# Design review: a minibinder against a Priestia HicB antitoxin

The target is a type II toxin-antitoxin system HicB family antitoxin from Priestia.

Target sequence: MNYVAVFYYEENGRIHVRFPSLIKAGFPASTGGNNKREALAAAKDVLAIVRDISEQDKKPLPNELKLEEVNVNRGFEDLAELLRIEIEYVVL

Starting binder sequence: MRLSEVLREIRRLAEEHRSDFLFYILDMAEKGINVEIALRFMKQWLRQHGYPEMERAVQEVLSQ

Computed backbone of the complex, before any changes:
Amino acid sequence: MNYVAVFYYEENGRIHVRFPSLIKAGFPASTGGNNKREALAAAKDVLAIVRDISEQDKKPLPNELKLEEVNVNRGFEDLAELLRIEIEYVVL
Amino acid sequence: MRLSEVLREIRRLAEEHRSDFLFYILDMAEKGINVEIALRFMKQWLRQHGYPEMERAVQEVLSQ
Repeated sequence: MNYVAVFYYEENGRIHVRFPSLIKAGFPASTGGNNKREALAAAKDVLAIVRDISEQDKKPLPNELKLEEVNVNRGFEDLAELLRIEIEYVVL
Repeated sequence: MRLSEVLREIRRLAEEHRSDFLFYILDMAEKGINVEIALRFMKQWLRQHGYPEMERAVQEVLSQ
């Protein structure tokens, strides 16, 4: 399984990660880390949990949004200084 | 354990692991937003990170 994730890089080096397709579907798919490696590992842990929950409920995984449908501003409008935003597919 | 006690213990783990994920889910549960989903995600996280006693405690709350 793979989903588009948005990586939000803060001035302090913290990276926040959100999966917009999963958040739209009602999953709390937001995580982060102190560097790219940690943020990516945390993102993969979230995907594993989403898969497990979907299997428990016998529901299909949410459809992935197209990249042009991703709204990177949602949920971080009030955050302090962001240096940059990256969009990346995360694969479990 | 009661819900409030479970959330307190999960907060300790969030701080220990510096887990943005657990902090996000704790905020949901403390606000009373989607508490069942929050607890289910906490339970899976606990299972994945080797906290079987806390996983069981969360399951007990879910069963109430």

All structures and binding outcomes described here are predicted by computation, and none is measured.

## Helix 3 and its neighbours on helix 2

The first step changes the binder from F to L at position 41, where the ring lies against target F27, P28, I49, V50 and I53. The variant comes out far behind the start in the prediction. L41 reaches only target P28 and I53, so leucine is probably too small for this nonpolar patch.

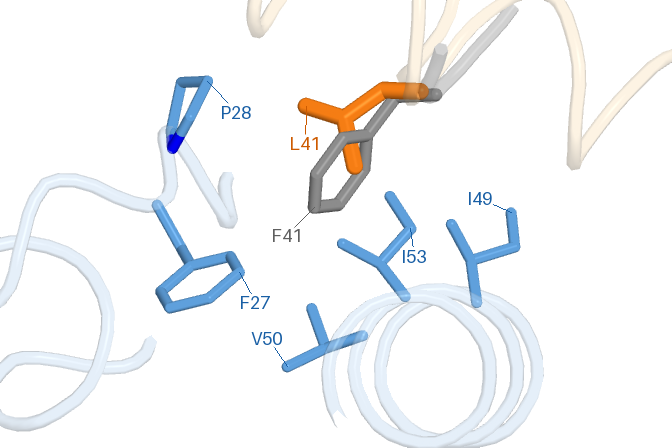
F to L at position 41, with the old side chain gray, the new one orange, and target F27, P28, I49, V50 and I53 blue. Each close-up shows one of several predicted models, with close polar atoms joined by dashes; a bond that most other predictions lack is treated as absent in the text.

Next, F to Q at position 21 accompanies F to M at position 41; F21 touches target T31, V46 and I49. The prediction puts the pair far behind. Q21 keeps only target V46, and M41 loses target V50. Reduced nonpolar contact is a likely cause, though neither mutation is isolated.

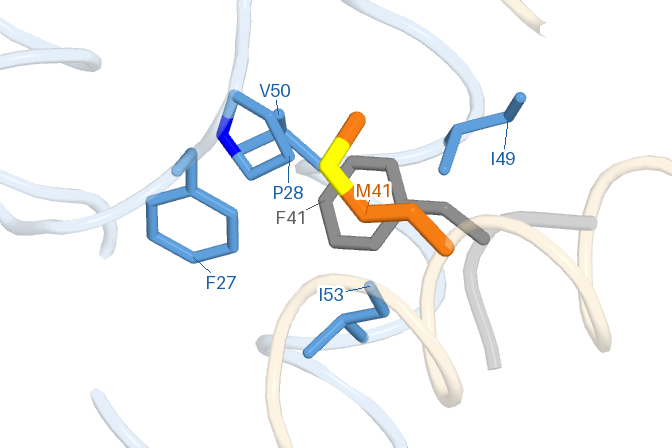
F to M at position 41, with target F27, P28, I49, V50 and I53.

Q to A at position 44 replaces a side chain that touches target I49 and I53 and hydrogen bonds to D52 and Q56. The result is about level, and the start remains the working design. A44 retains only target I49, suggesting that those hydrogen bonds add little.

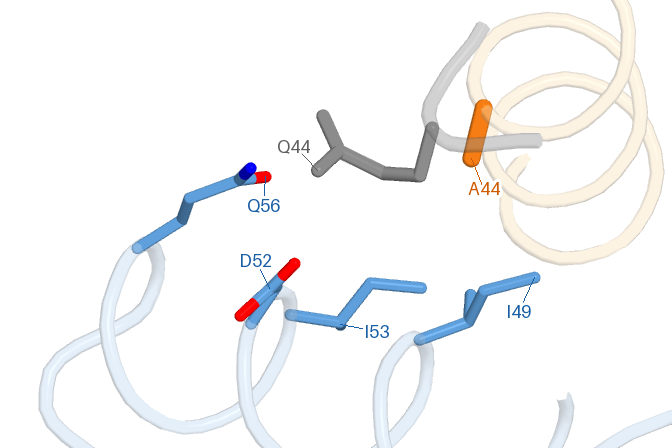
Q to A at position 44, with target I49, D52, I53 and Q56.

F to R at position 23 alters a helix 2 residue with no consistent target contact. The prediction hardly moves, and F23 stays. R23 only grazes target H16, so the position appears peripheral.

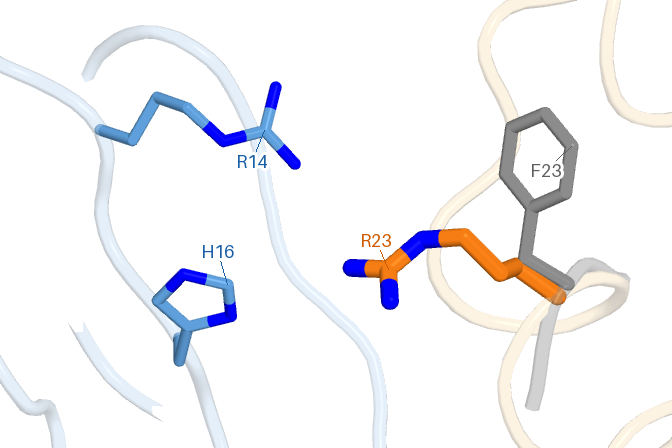
F to R at position 23, with target R14 and H16.

The next step combines Y to L at position 24 with R to Q at position 40. Y24 rests on target P28 and S30, while R40 touches target I53, hydrogen bonds to Q56 and forms a salt bridge with D57. Together they come out far behind. The binder can no longer be placed reliably, and either mutation could be responsible.

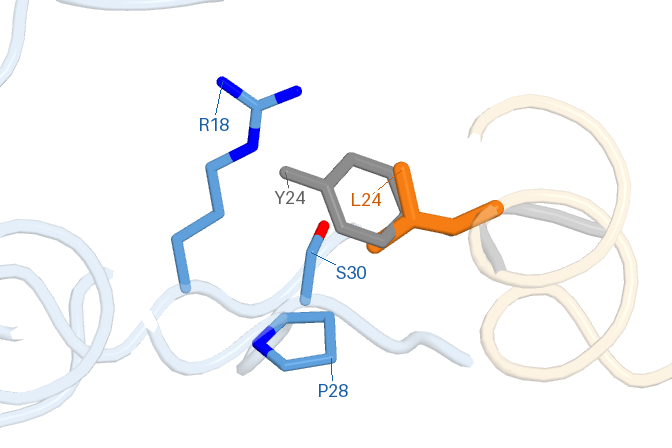
Y to L at position 24, overlaid on the earlier pose, with target R18, P28 and S30.

R to L at position 40 changes that same partner of target I53, Q56 and D57 alone. It too falls far behind in the prediction, with no dependable bound arrangement. Leucine can supply neither the salt bridge nor the hydrogen bond, which probably help anchor helix 3.

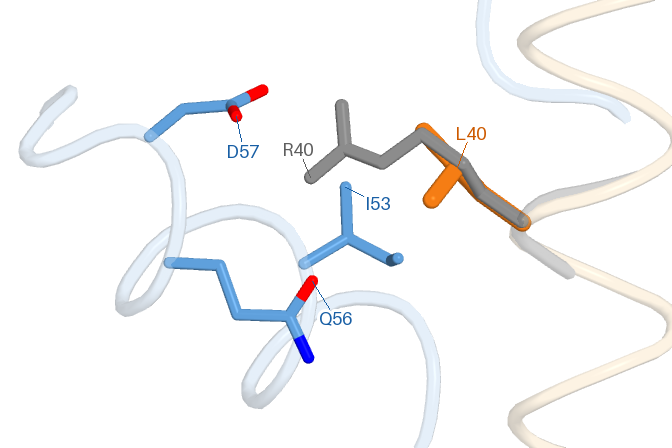
R to L at position 40, overlaid on the earlier pose, with target I53, Q56 and D57.

## The binder loop and the contact with target I49

R to M at position 18 replaces a loop residue whose backbone hydrogen bonds to target R14. This variant comes out ahead in the prediction and becomes the working design. M18 merely brushes target N34, which explains little; the benefit may come from removing a positive charge near target R14.

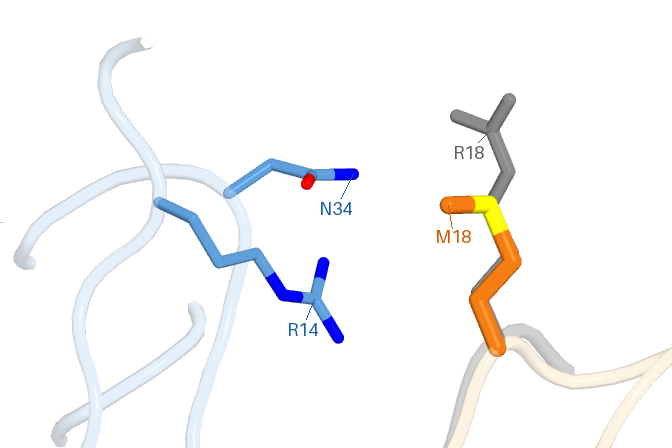
R to M at position 18, with target R14 and N34.

On helix 3, W to V at position 45 exchanges a ring that rests on target I49 in the working design. The prediction places it far behind, without a reliable pose. Valine is much smaller and less suited to a helix, so both packing and local structure may suffer.

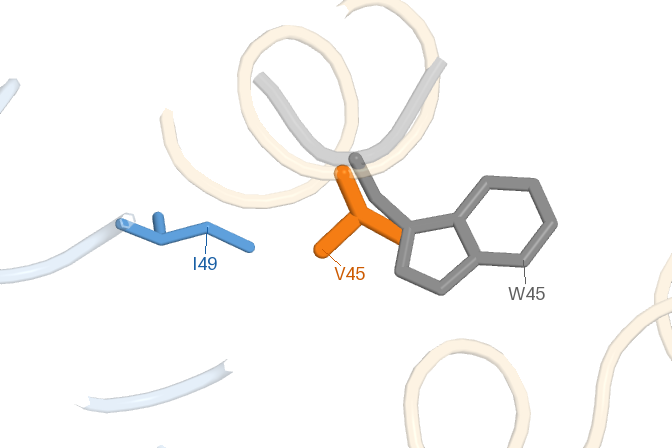
W to V at position 45, overlaid on the earlier pose, with target I49.

## Around target P28 and the adjoining strand

D to Q at position 20 comes with I to F at position 25. D20 forms a salt bridge with target R14 and lies against T31 and G32, while I25 touches target P28. The pair lands far behind, and its placement is uncertain. Lost charge pairing or crowding near target P28 could each account for this.

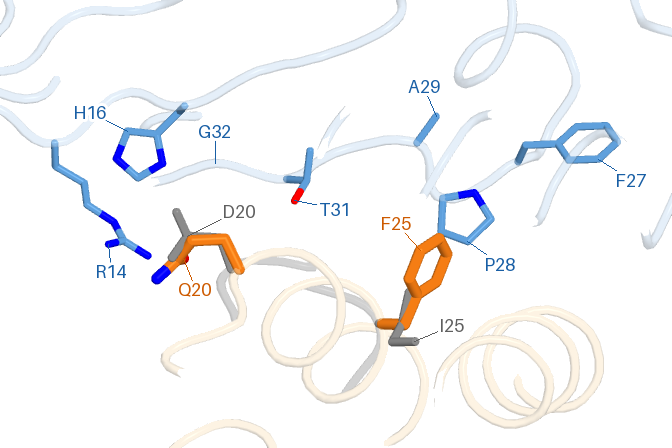
D to Q at position 20 and I to F at position 25, overlaid on the earlier pose, with target residues including R14, P28, T31 and G32.

M to F at position 28 changes another binder residue touching target P28. It comes out far behind in the prediction. No trustworthy pose emerges, but a rigid ring may fit poorly where flexible methionine can adapt.

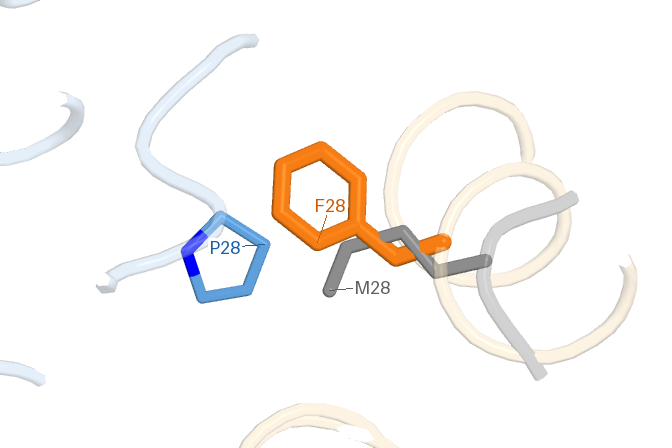
M to F at binder position 28, with target P28.

F to Y at position 21 adds a hydroxyl to the ring contacting target T31, V46 and I49. The variant comes out behind. Y21 keeps those contacts, touches target P28 and hydrogen bonds to its backbone, while binder R40 loses contact with target I53. The contacts do not clearly explain the result.

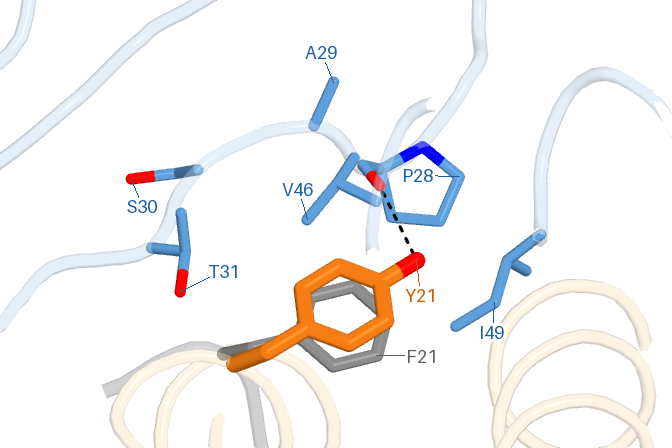
F to Y at position 21, with target P28, A29, S30, T31, V46 and I49.

F to G at position 41 removes the side chain lying between target F27 and P28 and the target helix. The prediction leaves it far behind. G41 scarcely reaches target P28 and I53, and binder F21, M28 and Q48 lose their packing against target T31, P28 and I49 respectively. As with leucine, the patch is probably underfilled.

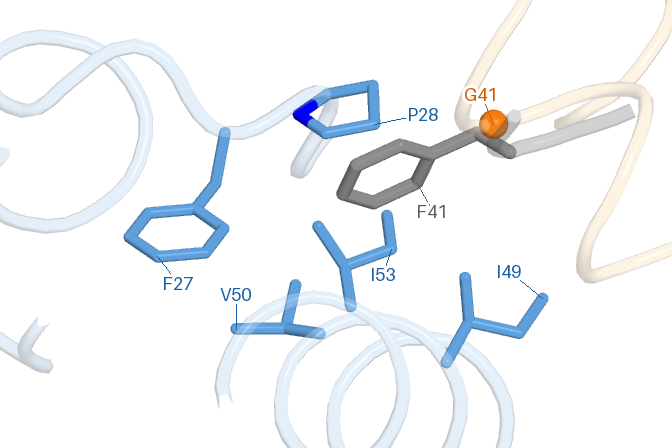
F to G at position 41, with target F27, P28, I49, V50 and I53.

F to H at position 21 puts a different ring beside target T31, V46 and I49. It comes out ahead in the prediction and joins M18 in the working design. H21 keeps target T31 and V46 and hydrogen bonds to the P28 backbone; binder N34 and I37 gain contacts with target G26 and F27. Tyrosine also bonds to that backbone, so histidine's advantage may lie in doing so with a smaller ring.

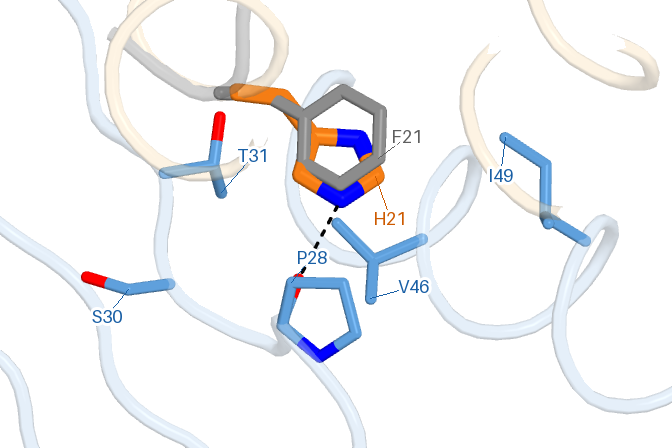
F to H at position 21, with target P28, S30, T31, V46 and I49.

## The target helix and the interface edges

I to L at position 25 is paired with Q to R at position 48. I25 touches target P28, and Q48 at this stage hydrogen bonds to target D52. The prediction puts the pair ahead, and both mutations are carried forward. L25 still touches target P28. R48 forms a salt bridge with target D45 and lies against A48 and I49, though close to the like charge of target R51. Binder H49 also gains a hydrogen bond to target D45. The new charge pairing plausibly helps, but neither mutation is tested alone.

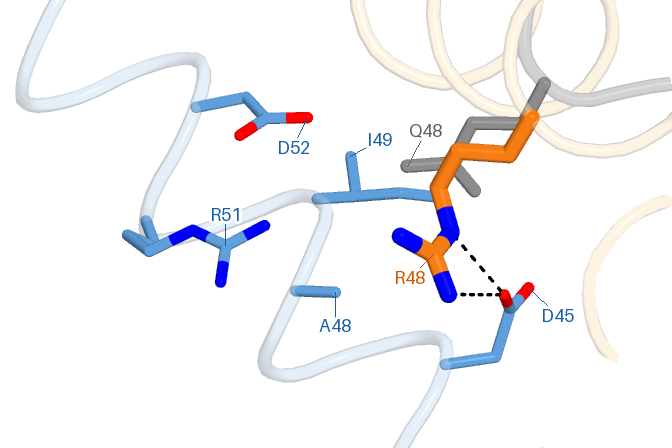
Q to R at position 48, with target D45, A48, I49, R51 and D52.

Q to S at position 44 shortens the residue contacting target I49, D52, I53 and Q56. The outcome is about even, so Q44 stays. S44 keeps target I49 and the D52 hydrogen bond. Binder R47 and R48 gain salt bridges with target D52, perhaps offsetting losses such as the bond from binder H49 to target D45.

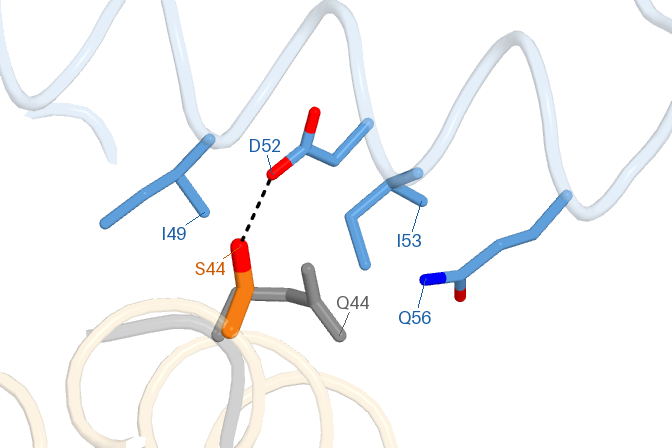
Q to S at position 44, with target I49, D52, I53 and Q56.

M to D at position 18 replaces a residue in glancing contact with target R14 and N34. The prediction is essentially unchanged, and M18 remains. D18 forms a salt bridge with target R14 and a hydrogen bond with target N34. Since methionine does as well, avoiding arginine here may matter more than adding bonds.

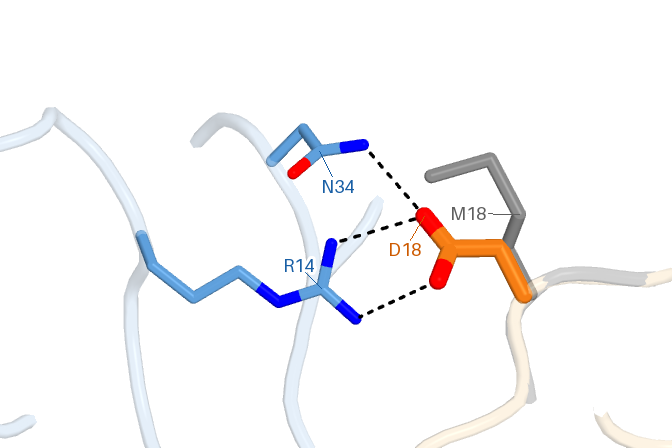
M to D at position 18, with target R14 and N34.

I to M at position 37 comes with Q to H at position 44. I37 touches target P28, and Q44 meets target I49, D52, I53 and Q56. The pair comes out about level and is not kept. M37 adds target F27, while H44 rests on target I49, D52 and I53 without the former hydrogen bonds. Both changes seem tolerated, although opposing effects could cancel.

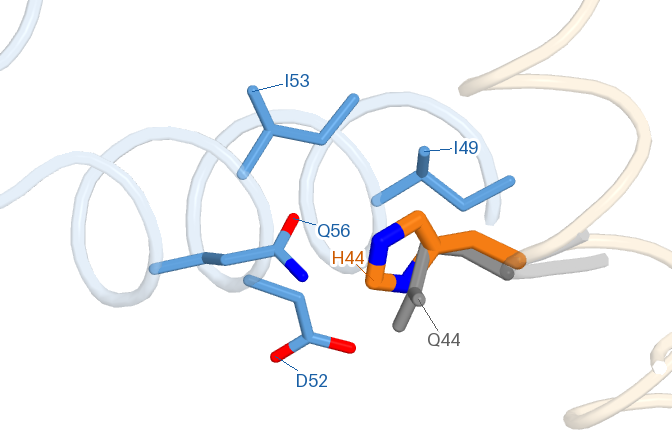
Q to H at position 44, with target I49, D52, I53 and Q56.

## The whole interface

The best design carries R to M at position 18, F to H at position 21, I to L at position 25 and Q to R at position 48. It comes out far ahead of the start in the prediction, with a confidently modelled interface.

Final binder sequence: MRLSEVLREIRRLAEEHMSDHLFYLLDMAEKGINVEIALRFMKQWLRRHGYPEMERAVQEVLSQ

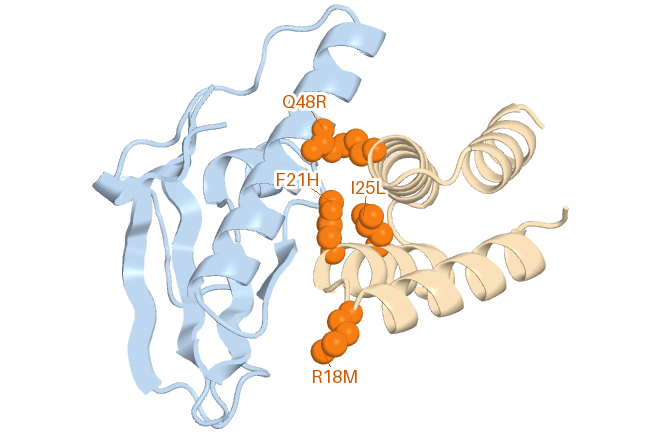
The final complex, with the target pale blue, the binder pale orange and side chains that differ from the start as orange spheres.

The predictions favor a binder that covers target P28 and the nonpolar helix face around I49 and I53. On the binder, that means large aromatics at F41 and W45 and flexible M28, with Y24, L25 and I37 also surrounding the proline. Position 21 does best with histidine, a compact ring able to hydrogen bond.

Around this core, the favored design matches charges: binder R40 with target D57, D20 with target R14, and R48 with target D45, though only R40 is tested alone. Binder positions 23 and 44 tolerate the substitutions tried. The predictions argue against shrinking F41 or W45, and against leucine at position 40, phenylalanine at 28, tyrosine at 21 and arginine at 18.